Target, a DUF3168 domain-containing protein from Aeromonas: MIFREAFHRLISGALGIEPYPGTVPQEAALPAAGYFLTSPVQAARTLEGGITLQSHNWQIDLFATRRTELDELANRLSALDGTTTDQFQRVTVLDARDAKSEGGSELRAIVEIQTTNRRNRA

Starting design, a 71-residue minibinder: SEEIEERLREARERFKKGVSFEEFLAVAREFKAAGATPADLLRLMINFYFYAPDDEDMDEVYRELRKIENQ

Structure prediction before any mutation:
């Protein structure tokens, strides 16, 4: 399973909603989430046996109409901090904050996550 | 539907081998013609994202998918 699919499944499972890979469309039903990479793929170092660790930085945008709903979604993502999964050797929540919405009366939060995964030879 | 699920499995295998944005749109039109729902088309786009180049503009992909959805 490649890192994009692994991340999509990770946050979809945590949030309980299907996120958009990119900008959340204006017509999306709320609550909604979108996500994208914020940094180039970073190779950490070669492990013995030819395995390379990769780290990626992600931004997740969360939108909701109610404060309590938005806070719950952000808390679900924040609970991923310090976890290990079958696909990720480390998940780190770097930041979680309220943000201004550009397009309306909906509430917005931003969560920033770093993931580390193994990249095996094909 | 079972047909859409089978088509999704087949499309995913094609995406693993590398397909262009234009090839993705052709697949999306086939899905629409086969009765795929907006949710099915979104699942198709998500699977394309998994194997797309790092510089693929997924916002543009979504906008073009919406045009197909509304045809």
């Amino acid at each position: 399973m490649i890192f994009r699919e692994a991340f999509h499944r990770l946050i979809s499972g945590a949030l309980g909603i299907e996120p958009y890979p990119g900008t959340v469309p204006q017509e999306a039903a709320l609550p909604a989430a979108g996500y994208f990479l914020t940094s180039p793929v970073q190779a950490a170092r070669t492990l013995e046996g030819g395995i390379t660790l990769q780290s990626h930085n992600w931004q997740i945008d969360l939108f909701a109409t109610r404060r309590t709903e938005l806070d719950e979604l952000a808390n679900r993502l924040s609970a991923l901090d310090g976890t290990t999964t079958d696909q990720f050797q480390r998940v780190t929540v770097l930041d979680a904050r309220d943000a201004k919405s550009e397009g309306g009366s909906e509430l917005r939060a931003i969560v920033e996550i770093q993931t580390t995964n193994r990249r095996n030879r094909a | 539907s079972e047909e859409i699920e089978e088509r999704l499995r087949e499309a995913r295998e094609r995406f693993k081998k590398g397909v262009s944005f234009e090839e993705f749109l052709a697949v999306a039109r086939e899905f629409k013609a086969a009765g795929a729902t907006p949710a099915d088309l979104l699942r198709l786009m998500i699977n394309f994202y998994f194997y797309a180049p790092d510089d693929e503009d997924m916002d543009e992909v979504y906008r073009e998918l919406r045009k197909i959805e509304n045809q």

The target's site combines a helix carrying Arg4, Glu5 and His8, a loop from Tyr20 to Glu27, and strand residues including Tyr35. The binder meets it mainly through helices 3 and 4 and their connecting loop. Residues below belong to the binder unless assigned to the target. All structures and binding outcomes are computational estimates, and none has been measured. The starting design is the first running best.

Problem: Predict the outcome of L42F/Y62P on complex formation.

Solution: Complex formation is predicted to be strongly disfavoured. Phe42 in helix 3 keeps leucine's contact with target Tyr20 and adds target Glu18. Pro62, however, loses tyrosine's packing against target Tyr20 and Pro25 and its hydrogen bond to target Glu27. Proline may also distort helix 4.

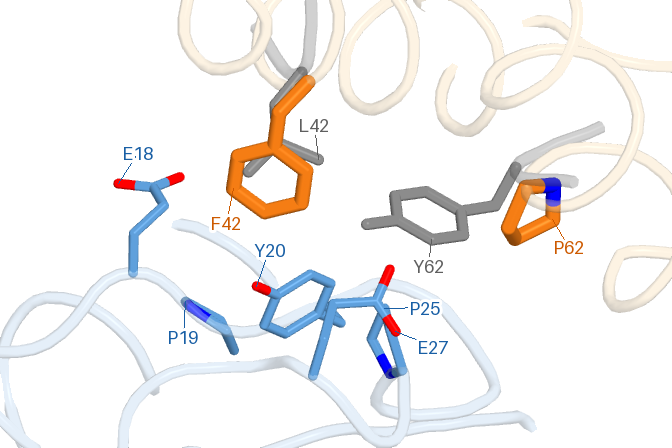
L42F/Y62P near target Tyr20, Pro25 and Glu27, with old side chains gray, new ones orange and target residues blue. Here and below, any dashes link polar atoms that lie close in one sampled model; some don't hold up in repeat predictions, and the text doesn't count them.

Problem: Summarise the binding consequence of E2P/F21L/I46T.

Solution: Reduced binding is predicted. In helix 3, Ile46 touches target His8, Glu18 and Pro21, whereas the smaller threonine reaches only the histidine. Positions 2 and 21 lie outside the interface but could affect the fold, so no single substitution can be blamed.

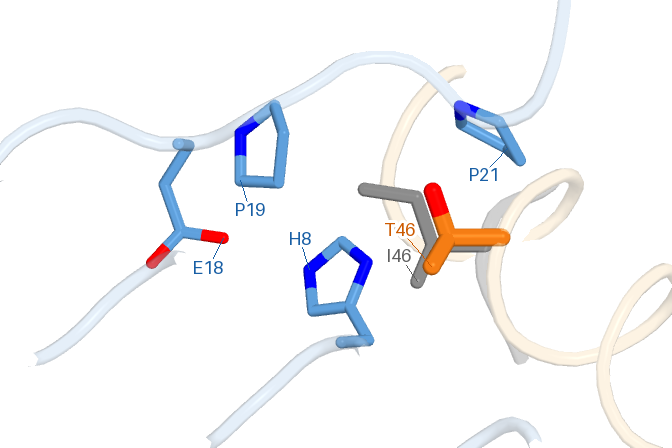
I46T beside target His8, Glu18 and Pro21.

Problem: How is the thermodynamic favourability of binding affected by Y49L/D54G?

Solution: It is predicted to fall sharply. Tyr49 in helix 3 rests against target Arg4, Pro21 and Tyr35, while leucine retains only the proline contact. In the loop, Gly54 loses aspartate's salt bridge to target Arg4. The binder shifts, plausibly because the ring and the charge help position it.

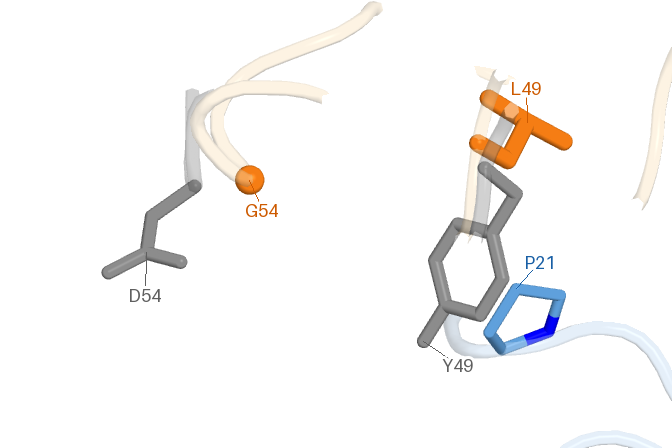
Y49L/D54G near target Pro21, with the old binder superimposed on the new pose.

Problem: Would L42Y/I46T/E56V/D59A be preferred over the running best?

Solution: Yes, it is predicted to bind better and becomes the running best. Tyr42 trades leucine's contact with target Tyr20 for packing against target Glu18 and a hydrogen bond to the backbone of target Pro19. That may help offset Thr46's reduced packing and Ala59's loss of hydrogen bonds from helix 4 to target Thr23. Loop position 56 makes no lasting contact before or after.

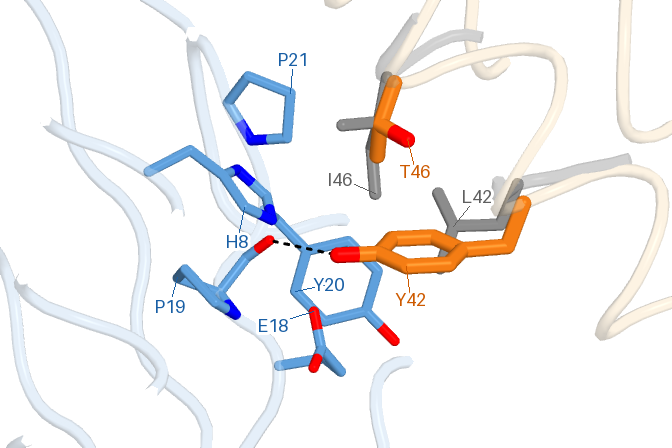
L42Y/I46T among target His8, Glu18, Pro19 and Tyr20.

Problem: Predict the outcome of F50H/D54N/V56A on complex formation.

Solution: Complex formation is predicted to be disfavoured. Phe50 in helix 3 lies across target Arg4, Glu5 and His8. In a shifted pose, the more polar histidine meets target Ile2 and Phe3 and hydrogen-bonds to target Arg4. Neutral Asn54 loses the salt bridge to that arginine, Arg12 loses its own to target Glu5, and position 56 stays unengaged.

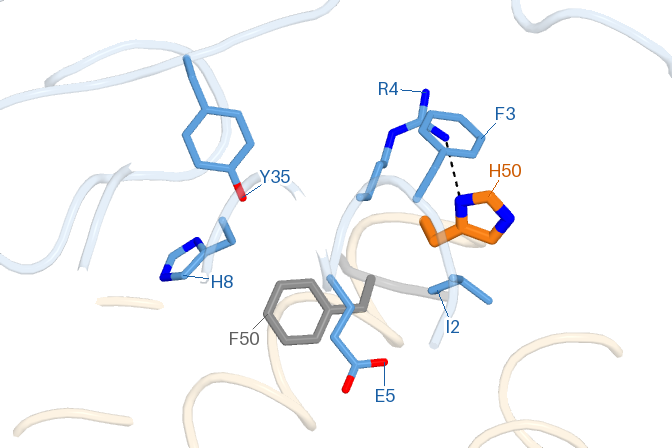
F50H with target Ile2, Phe3, Arg4, Glu5 and His8.

Problem: Summarise the binding consequence of R43K/F48Y/E69I.

Solution: Enhanced binding is predicted, and this mutant becomes the running best. None of these positions in helices 3 and 4 holds a target contact before or after, so the effect is probably indirect. Tyr42 exchanges its earlier partners for contacts that include target Pro25 and a hydrogen bond to target Glu27, while the Pro53 backbone gains a bond to target Arg4.

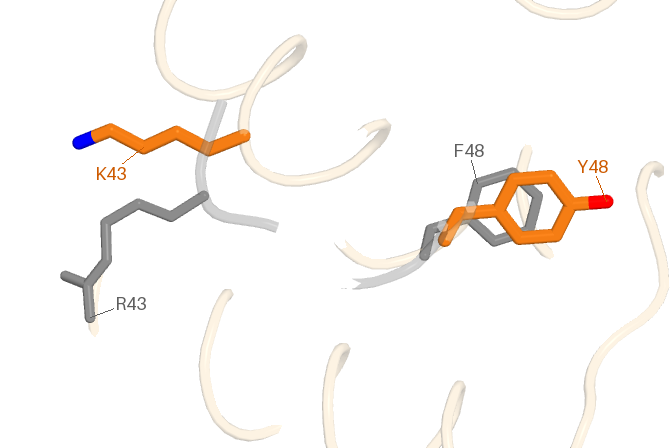
R43K/F48Y, with no target residue near enough to draw.

Problem: How is the favourability of binding affected by T46A/Y49R/F50L/P53Q?

Solution: It is expected to drop steeply, and the binder cannot be placed reliably. The mutant removes Tyr49 and Phe50, the rings that flank target Arg4, and introduces a positive charge that may repel it. It also replaces Thr46, which touches target Pro21, and Pro53, which may shape the loop.

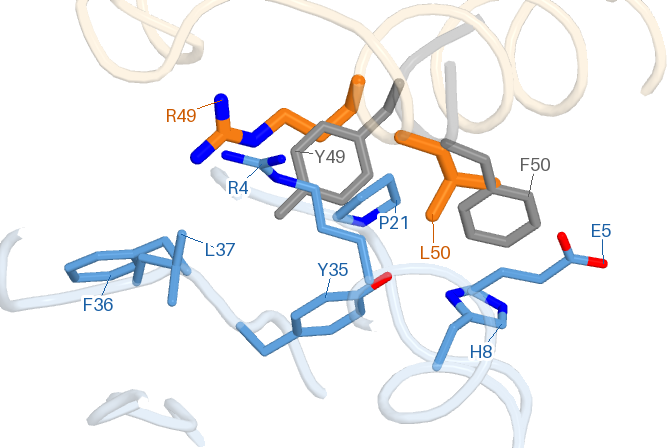
Y49R/F50L with target Arg4, Glu5, His8, Pro21 and Tyr35.

Problem: Would Y42L/Y49R/F50Y/Y51R be preferred over the running best?

Solution: No, the running best is predicted to bind far better, and the mutant finds no dependable pose. Leu42 lacks the hydroxyl for bonding to target Glu27. Arginines replace Tyr49, beside target Arg4, and Tyr51, which contacts target Ile2 and Glu5. Lost aromatic packing and charge repulsion are plausible causes.

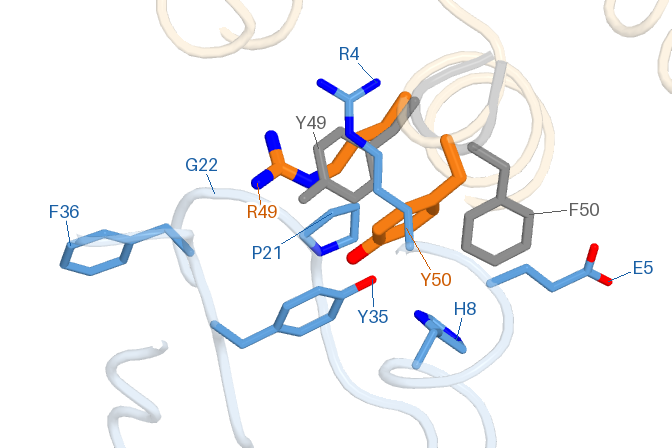
Y49R/F50Y overlaid on the earlier design's pose, near target Arg4, His8, Pro21 and Tyr35.

Problem: Predict the outcome of A52Y/P53T on complex formation.

Solution: Complex formation is predicted to be disfavoured. The backbones of loop residues Ala52 and Pro53 hydrogen-bond to target Arg4, but Tyr52 only grazes it and Thr53 disengages. Tyr49 loses its backbone bond too. The new side chains probably reshape the loop, showing how backbone contacts can depend on sequence.

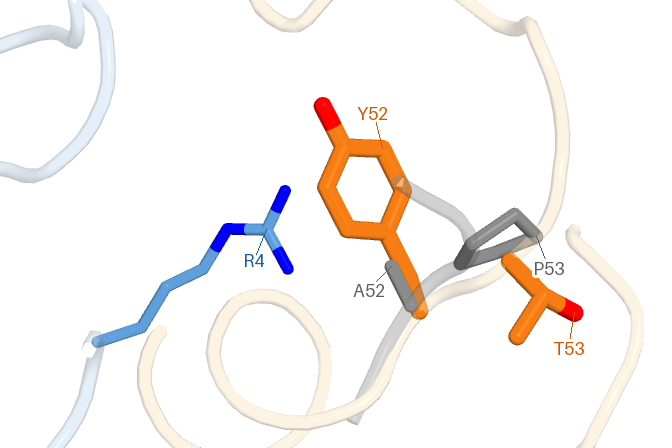
A52Y/P53T beside target Arg4.

Problem: Summarise the binding consequence of F31M/N47I.

Solution: Enhanced binding is predicted, making this the running best. Neither position 31 in helix 2 nor position 47 in helix 3 engages the target, before or after. Some contacts with target Pro21 and Gly22 even disappear, so the contacts do not explain the gain.

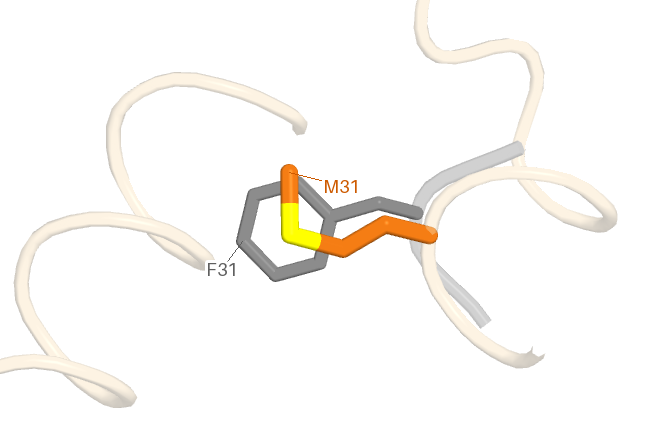
F31M, with no target residue within drawing range.

Problem: How is the favourability of binding affected by R12A/Y42W/F50A?

Solution: It is computed to fall greatly, with no trustworthy bound arrangement. Ala12 in helix 1 cannot form a salt bridge with target Glu5, and Ala50 has no ring to cover the target helix. Bulkier Trp42 lacks the hydroxyl suited to target Glu27. Any of these could contribute.

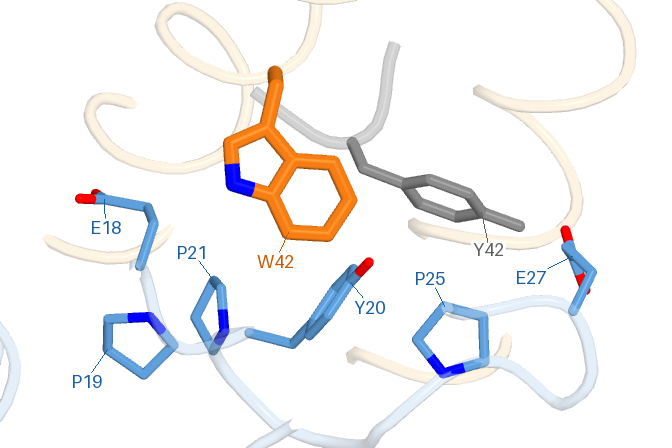
Y42W near target Tyr20, Pro25 and Glu27.

Problem: Would Y42M/R66A be preferred over the running best?

Solution: No, the running best is expected to bind much better. Met42 still touches target Tyr20 but gives up target Pro25 and Glu27. In helix 4, Ala66 loses arginine's salt bridge to the same glutamate. Stripping that carboxylate of its polar partners is a likely cause.

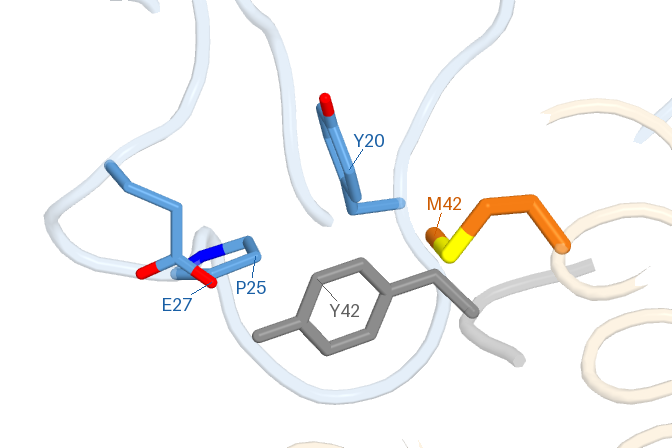
Y42M beside target Tyr20, Pro25 and Glu27.

Problem: Predict the outcome of F50I/P53D/Y62R on complex formation.

Solution: Complex formation is predicted to be heavily disfavoured. Ile50 keeps target Glu5 and His8 but misses target Arg4, as does the Asp53 backbone. Arg62 bonds to the backbone of target Thr23 but loses tyrosine's packing against target Pro25. Flat rings probably fit the target's arginine and proline better.

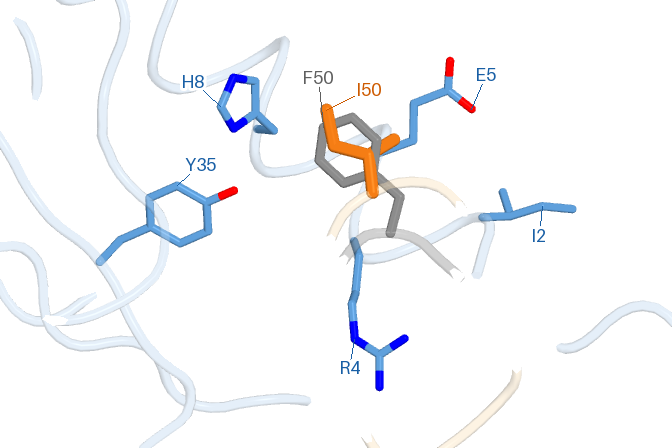
F50I near target Arg4, Glu5 and His8.

Problem: Summarise the binding consequence of P38L/Y51W/M58Q/R66Y.

Solution: Greatly reduced binding is predicted. In helix 3, position 38 still just brushes target Glu27, while Trp51 meets target Met1 instead of target Ile2. In helix 4, polar Gln58 touches target Gly22 in place of target Pro21. Tyr66 hydrogen-bonds to target Glu27, perhaps a poor exchange for arginine's salt bridge.

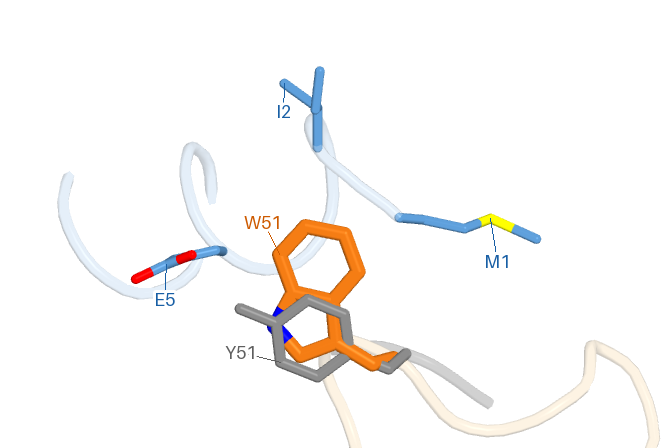
Y51W with target Met1, Ile2 and Glu5.

Problem: How is the favourability of binding affected by P53E/V56D?

Solution: It is predicted to go down markedly. Acidic loop residues might seem to suit target Arg4, yet neither engages it, and the backbone bonds from positions 49, 52, 53 and 54 vanish. Loop shape appears to matter more than added negative charge.

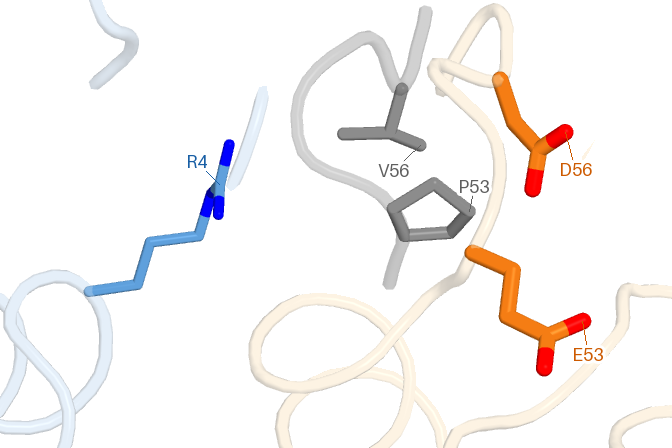
P53E/V56D near target Arg4.

Problem: Would R12L/M45I/P53F/D54L be preferred over the running best?

Solution: No, the running best is modelled to bind far better. Phe53 and Leu54 preserve the backbone bonds to target Arg4, and Leu54 adds packing against target Phe3. Position 45 in helix 3 still skims target Pro21. Leu12 loses the salt bridge to target Glu5, which may matter, although the contacts only partly explain so large a drop.

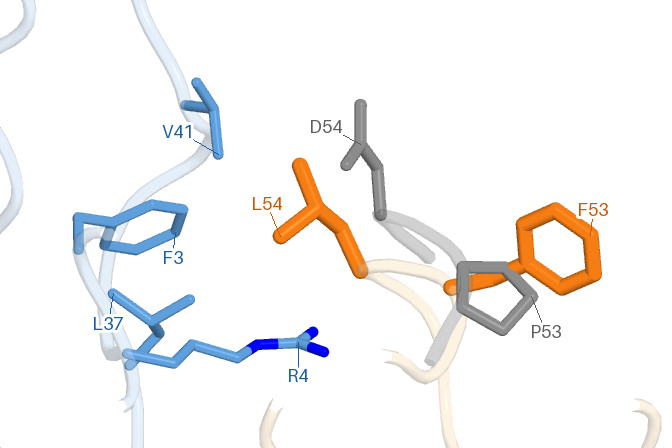
P53F/D54L with target Phe3, Arg4, Leu37 and Val41.

The overall best carries F31M/L42Y/R43K/I46T/N47I/F48Y/E56V/D59A/E69I and is predicted to bind far better than the start, with a confidently modelled interface.

Final design: SEEIEERLREARERFKKGVSFEEFLAVAREMKAAGATPADLYKLMTIYYFYAPDDVDMAEVYRELRKIINQ

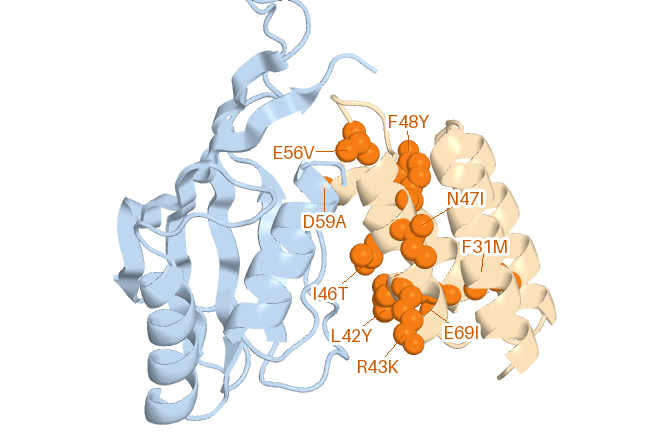
The final complex, with the target pale blue, the binder pale orange and side chains that differ from the start as orange spheres.

The predictions favour a binder that surrounds target Arg4 with aromatic rings at positions 49 and 50 and backbone hydrogen bonds from Tyr49 and the Ala52, Pro53 and Asp54 loop. They also favour partners for the target's acids: Arg12 for target Glu5, and Tyr42 with Arg66 for target Glu27. Tyr51 covers target Ile2, Thr46 and Met58 meet target Pro21, and Tyr62 lies against target Thr23 and Pro25. Substitutions outside the interface can help as well.

Because every mutant combines substitutions, these individual roles are inferences. The predictions argue against removing the interface rings or salt-bridging arginines, placing positive charge beside target Arg4, putting proline in helix 4, or loading the loop with bulky or additional acidic side chains.